The binder covers a surface of the DUF3024 domain-containing protein from Bacteroidota where several strands meet their neighbouring loops. Prolines, aliphatic side chains and aromatic rings lie there among charged residues. The binder itself is a helical miniprotein of 74 residues. All structures and outcomes here are computed, not measured, so every effect on binding is a prediction.

Target sequence: MTEGKTIDFTEAQIKQFVESKRPPVEIRNKVDIGYTYNNNVLEIFEMRPRWNNPSEFIQSPIAKARYVKSKELWKLYWKRASGKWEAYDTETDIKGADQMLKVIGEDKYGCFWG

Starting binder sequence: MKKKKKEEYLKLLEERKKKQKKIFKEFEELAKKGKKKELEKMVKKIAKMKKKELGGPSKEDYYEFGKELLKKMQ

Co-folded model of the target and the binder:
Amino acid sequence: MTEGKTIDFTEAQIKQFVESKRPPVEIRNKVDIGYTYNNNVLEIFEMRPRWNNPSEFIQSPIAKARYVKSKELWKLYWKRASGKWEAYDTETDIKGADQMLKVIGEDKYGCFWG
Amino acid sequence: MKKKKKEEYLKLLEERKKKQKKIFKEFEELAKKGKKKELEKMVKKIAKMKKKELGGPSKEDYYEFGKELLKKMQ
Repeated sequence: MTEGKTIDFTEAQIKQFVESKRPPVEIRNKVDIGYTYNNNVLEIFEMRPRWNNPSEFIQSPIAKARYVKSKELWKLYWKRASGKWEAYDTETDIKGADQMLKVIGEDKYGCFWG
Repeated sequence: MKKKKKEEYLKLLEERKKKQKKIFKEFEELAKKGKKKELEKMVKKIAKMKKKELGGPSKEDYYEFGKELLKKMQ
């Protein structure tokens, strides 16, 4: 197959990035980092106890990225305290998964990691 | 990638826990004193904030708590 794409390459990059953000293993029962990647949508989240019920582990969204096939670019979103997803308009024309993850990781404006 | 030591991470979480207690207590005092407008202003300000603090409680948690208090003050 001469045109073959590495089908899992994007998710492999995501998995490596998320692993780099995880806390030490001894802390993961108090806070951890996870993701879902389905249908060209990446969602990265914190896993931690709920503030008013420490026996309940919740997933608190950090970032969302959607690959828009028609435009061949990634759109990023961040979440306000109200729970509203907002477009991350300070970076446009994000074509590669590596660039998308770099933007999330650098977090120039404190929208993803605080 | 640089890895934080366990002890440094635990210290950070404890500092955030202390900050949490102060903020939640402030919200409760405003509600007890019937200062609805003041509490509404704080909740509205938090709703627009960009920053998120890992390890909770986060600004989302403060928003949720403030909204519950305002609902009880109707």

Initially, the binder's first helix lies against the target loop around Pro24 and Ile27. The loop after its second helix reaches target Glu46, Ser60 and Trp113, and its third helix meets target Arg48, Arg50, Trp51 and Ala81. This design is the running best until another surpasses it.

The first design mutates lysine 3 to methionine, lysine 4 to isoleucine, glutamate 60 to asparagine and glutamate 64 to phenylalanine, and is predicted to impair binding. Neither lysine has a stable partner beforehand, whereas Glu60 touches target Ala81 and Glu64 forms a salt bridge with target Arg50. Losing that bridge may matter, but the mutant cannot be placed reliably on the target, and no single mutation can be blamed.

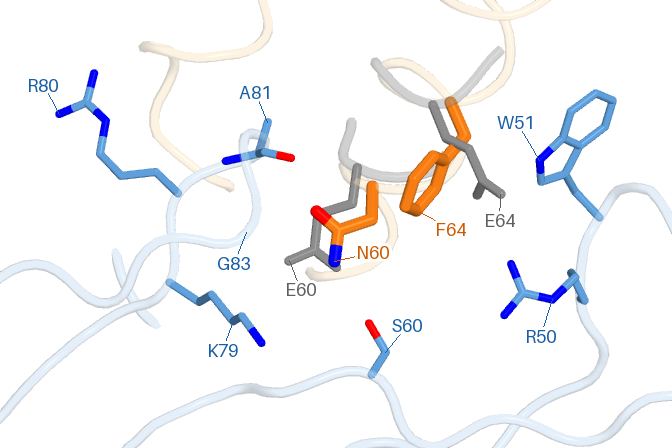
Glutamate 60 to asparagine and glutamate 64 to phenylalanine near target Arg50, Trp51 and Ala81, with old side chains gray, new ones orange and target residues blue. Here and below, any dashes link polar atoms that lie close in one sampled model; the discussion ignores those that don't recur across predictions.

Mutating tyrosine 63 to histidine leaves predicted binding about the same. Either ring rests on target Ala81 and Ser82 from the third helix, suggesting that the smaller one suffices. Other contacts rearrange without net benefit, and tyrosine stays.

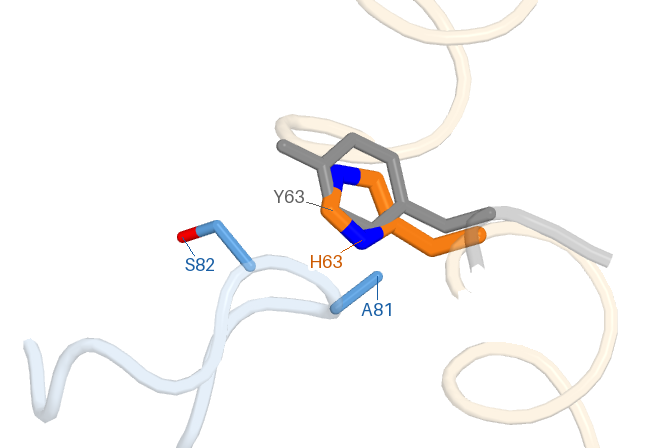
Tyrosine 63 to histidine beside target Ala81 and Ser82.

With tyrosine 9 to tryptophan, the modelled interface improves greatly. This first-helix position contacts target Pro23, Pro24, Ile27 and Val31 both before and after, so the larger indole probably covers the same nonpolar patch more fully. Elsewhere, binder Lys52 and Lys59 gain hydrogen bonds to the backbone of target Gly110 and Lys79, respectively. The design becomes the running best.

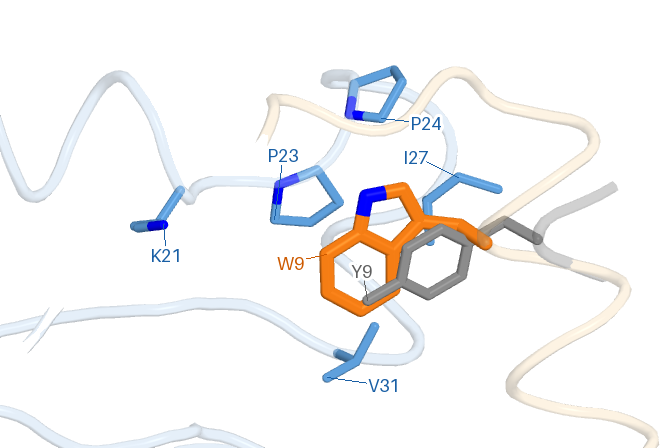
Tyrosine 9 to tryptophan among target Pro23, Pro24, Ile27 and Val31.

On this background, arginine 16 to leucine is predicted to impair binding. Arg16 reaches from the first helix to form a salt bridge with target Glu46. Leucine, shorter and uncharged, finds no lasting partner, and new contacts from binder Pro57 to target Glu46 and Arg48 apparently do not compensate.

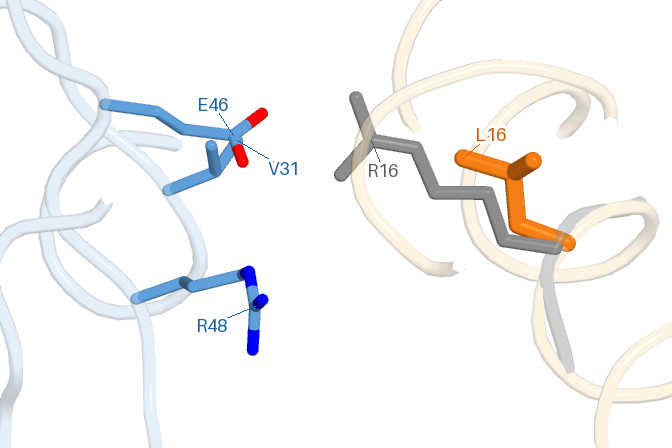
Arginine 16 to leucine near target Val31, Glu46 and Arg48.

The modelled interface also deteriorates with arginine 16 to tyrosine. The ring makes no persistent contact in place of the salt bridge, and the hydrogen bonds recently gained by binder Lys52 and Lys59 disappear. Together, the two replacements suggest that this position needs reach and positive charge more than hydrophobic bulk.

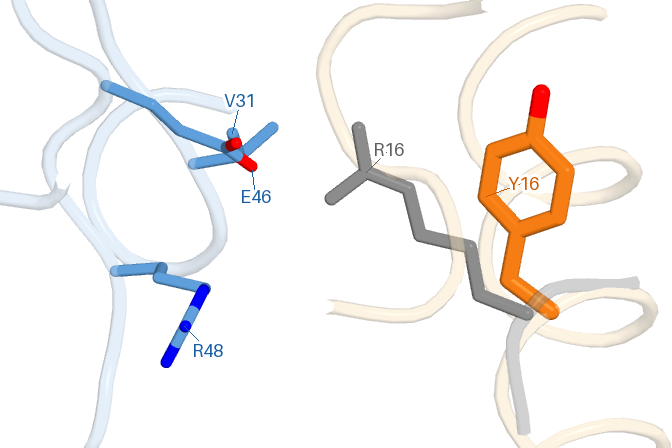
Arginine 16 to tyrosine near target Val31, Glu46 and Arg48.

Phenylalanine 65 to tryptophan makes no appreciable difference to predicted binding. Both third-helix rings lie against target Trp51, and the larger one finds no additional partner. The running best keeps phenylalanine.

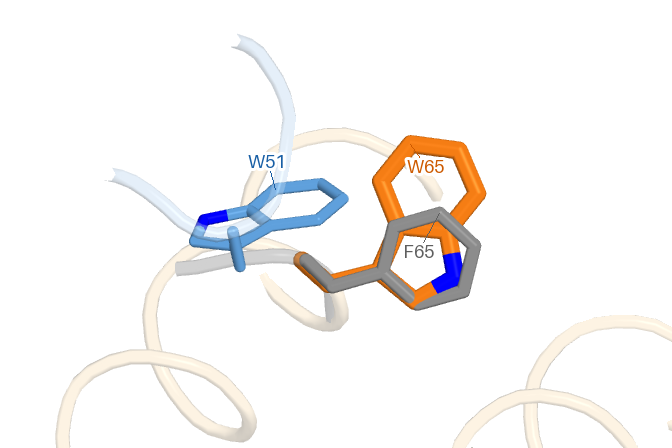
Phenylalanine 65 to tryptophan beside target Trp51.

Mutating phenylalanine 65 to serine is predicted to impair binding. Serine still touches target Trp51, so the contacts alone do not explain the result. A small hydroxyl side chain presumably buries less of the target's indole than either aromatic residue does.

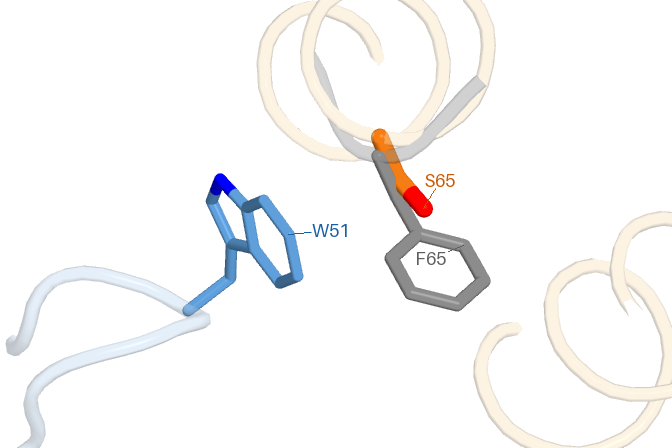
Phenylalanine 65 to serine beside target Trp51.

In the design carrying proline 57 to glutamate, the modelled interface deteriorates. The proline, at the start of the third helix, only grazes target Glu46, Arg48 and Ser60. Glutamate makes a backbone hydrogen bond to target Arg48 but brings its negative charge close to target Glu46, and the repulsion probably outweighs the added contact.

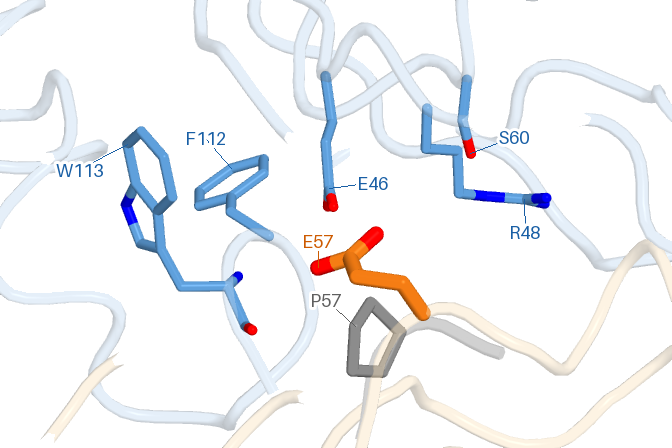
Proline 57 to glutamate near target Glu46, Arg48 and Ser60.

Glutamate 64 to tryptophan is likewise predicted to impair binding. From the third helix, the glutamate forms a salt bridge with target Arg50 and a hydrogen bond with target Trp51, while tryptophan holds on to neither. Despite the nearby aromatic ring, the site appears to prefer a carboxylate.

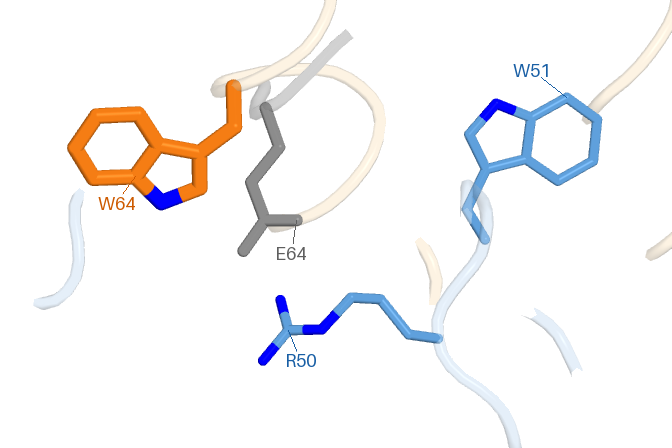
Glutamate 64 to tryptophan beside target Arg50 and Trp51.

Lysine 6 to leucine is predicted to improve binding. The lysine lies against target Glu26 and Ile27, whereas leucine contacts target Pro24 and Ile27, plausibly extending the nonpolar cluster around binder Trp9, one helical turn away. Binder Leu10 loses touch with target Ile27, and binder Gly56 gains a backbone hydrogen bond to target Arg48. Leu6 joins Trp9 in the running best.

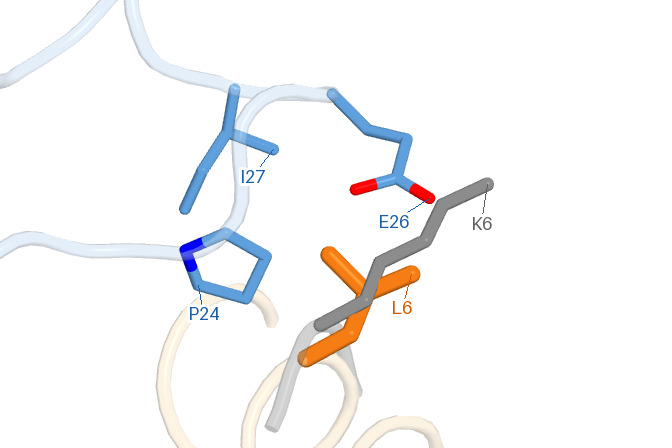
Lysine 6 to leucine near target Pro24, Glu26 and Ile27.

With glutamate 60 to tyrosine, the modelled interface deteriorates sharply. The tyrosine keeps the contact with target Ala81, adds one with target Pro61 and hydrogen bonds to the backbone of target Pro61 and Lys79. Although further contacts form elsewhere, binder Lys52 loses its hydrogen bonds to target Ser60 and Pro61. The tyrosine and lysine may therefore compete for the same stretch of strand.

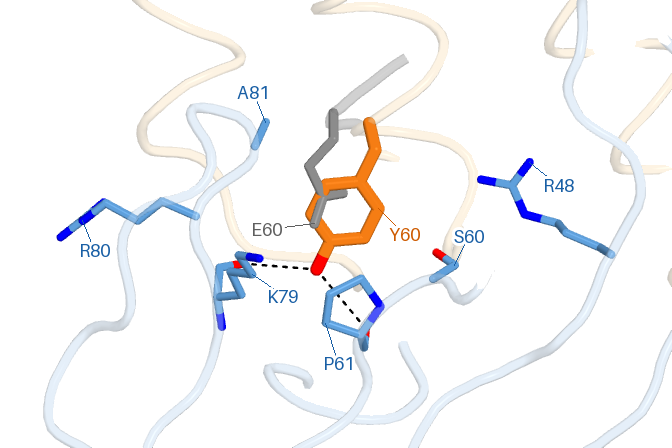
Glutamate 60 to tyrosine near target Ser60, Pro61, Lys79 and Ala81.

A design combining phenylalanine 24 to tyrosine, lysine 51 to glutamine, lysine 52 to arginine and tyrosine 63 to phenylalanine is predicted to impair binding severely. Both aromatic positions keep their partners, and binder position 51 remains marginal. Arg52 gains a salt bridge with target Glu46 but lacks the lysine's backbone hydrogen bonds to target Gly110 and Gly114. Binder Leu6 also loses contact with target Ile27, and binder Asp61 with target Trp51. Disturbed anchoring of the loop is one possible cause, though the mutations cannot be judged separately.

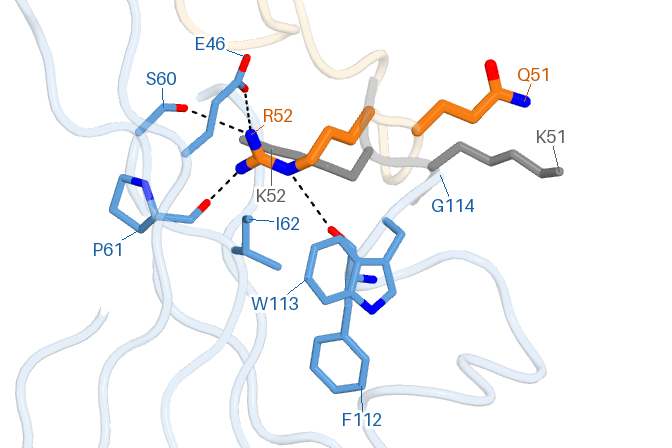
Lysine 52 to arginine and lysine 51 to glutamine near target Glu46, Ser60, Phe112 and Trp113.

The modelled interface deteriorates greatly with leucine 13 to glutamate, lysine 52 to tyrosine, leucine 54 to asparagine and glutamate 60 to leucine. The binder shifts on the target, and its Glu13 pairs with target Arg48. Tyr52 trades the lysine's network of hydrogen bonds for an interaction with target Glu46, Asn54 gives up the leucine's packing against target Glu46, Ile62 and Trp113, and Leu60 only brushes the loop around target Ala81. The losses in the binder's loop may dominate, but the shift obscures individual effects.

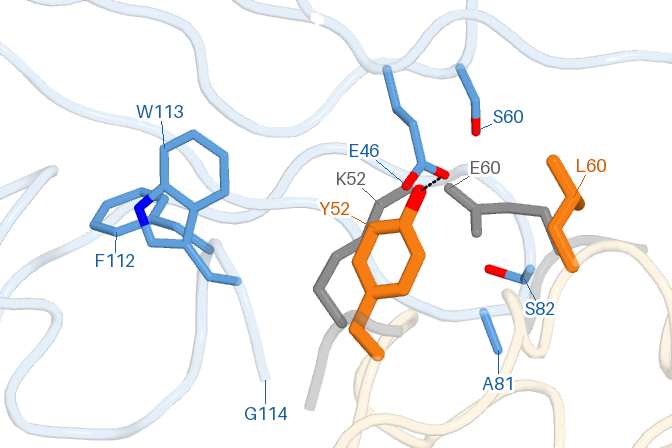
Lysine 52 to tyrosine and glutamate 60 to leucine near target Glu46, Ser60 and Ala81.

On its own, lysine 52 to serine is predicted to impair binding. The lysine links the strand at target Ser60 and Pro61 to the target's terminal loop. Serine hydrogen bonds to the backbone of target Cys111 and Phe112 in that loop but seems too short to hold the strand as well. Binder Gly56 and Lys59 also lose hydrogen bonds, while new ones form around the end of the second helix.

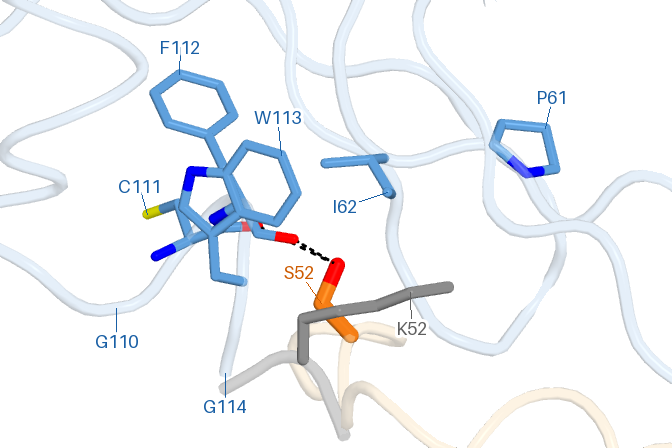
Lysine 52 to serine near target Pro61, Cys111, Phe112 and Trp113.

With lysine 51 to methionine alone, the modelled interface deteriorates. The lysine skims target Tyr109, Gly110 and Cys111, and methionine makes only glancing contact with target Pro61. The cost may be indirect, since binder Lys52 loses its hold on target Pro61 and Cys111, and binder Leu54 leaves target Ile62.

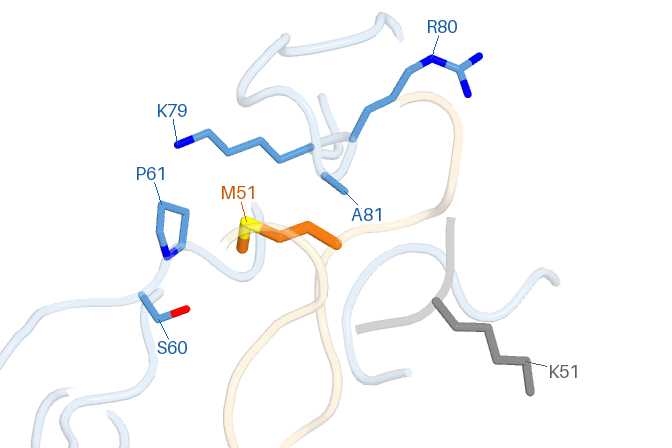
Lysine 51 to methionine near target Ser60 and Pro61, with the old binder laid onto the new pose.

Combining lysine 51 to methionine, lysine 52 to serine, serine 58 to arginine and glutamate 60 to tyrosine is predicted to improve binding. Met51 now lies against target Cys111, Phe112 and Trp113, a hydrophobic setting suited to its side chain, and its backbone pairs with target Gly110. Ser52 forms backbone hydrogen bonds with target Gly110 and Trp113. Tyr60 covers target Ser60, Pro61, Lys79 and Ala81, while Arg58, like the serine before it, hardly engages the target.

Three of these mutations are each unfavourable alone, so their effects depend on context. Plausibly, serine vacates the strand for tyrosine, tyrosine replaces the contacts of Lys52, and the rearranged loop seats methionine. Arg58 is never tested alone, so its contribution is unknown. All four mutations pass into the running best.

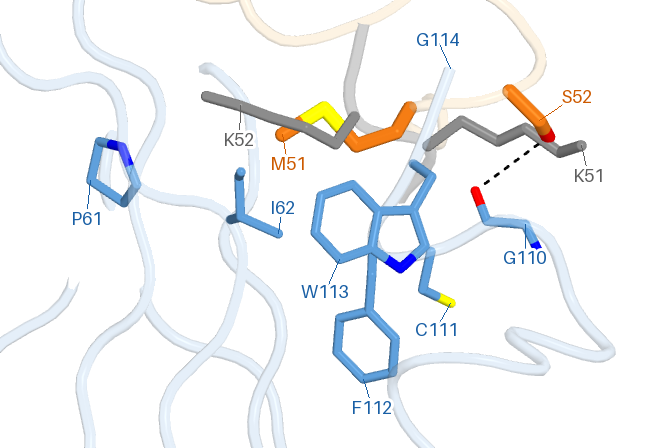
Lysine 52 to serine and lysine 51 to methionine near target Gly110, Cys111, Phe112 and Trp113, with the old binder laid onto the new pose.

This design, carrying Leu6, Trp9, Met51, Ser52, Arg58 and Tyr60, is the best overall. Its interface is modelled with confidence, and its predicted binding is far better than that of the starting design.

Final binder sequence: MKKKKLEEWLKLLEERKKKQKKIFKEFEELAKKGKKKELEKMVKKIAKMKMSELGGPRKYDYYEFGKELLKKMQ

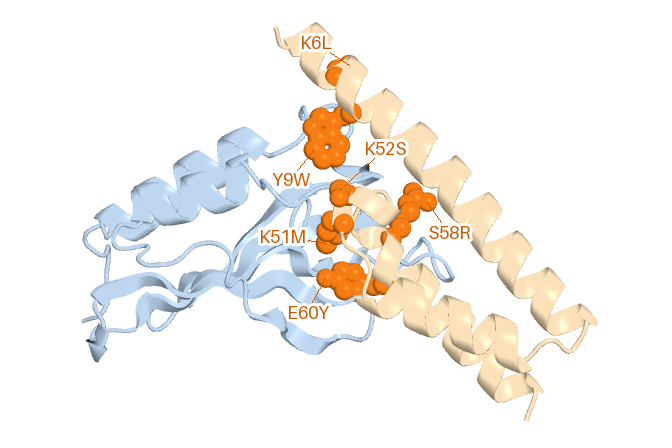
The final complex, with the target pale blue, the binder pale orange and side chains that differ from the start as orange spheres.

Against this target, the predictions favor nonpolar coverage of the loop around target Pro24 and Ile27, with tryptophan at binder position 9 and leucine at 6. They also favor complementary charges, pairing binder Arg16 with target Glu46 and binder Glu64 with target Arg50. Binder Asp61 similarly pairs with target Arg48, although no mutation tests it. An aromatic ring at binder position 65 suits target Trp51, while position 63 accepts tyrosine or histidine. Binder Met51, Ser52 and Tyr60 are favored as a set, in the company of Arg58, covering the target's terminal loop and the strand at its Pro61. The models argue against introducing those three singly, exchanging salt bridges for hydrophobic bulk, shrinking binder position 65 to serine, or placing an acid at binder position 57 beside target Glu46.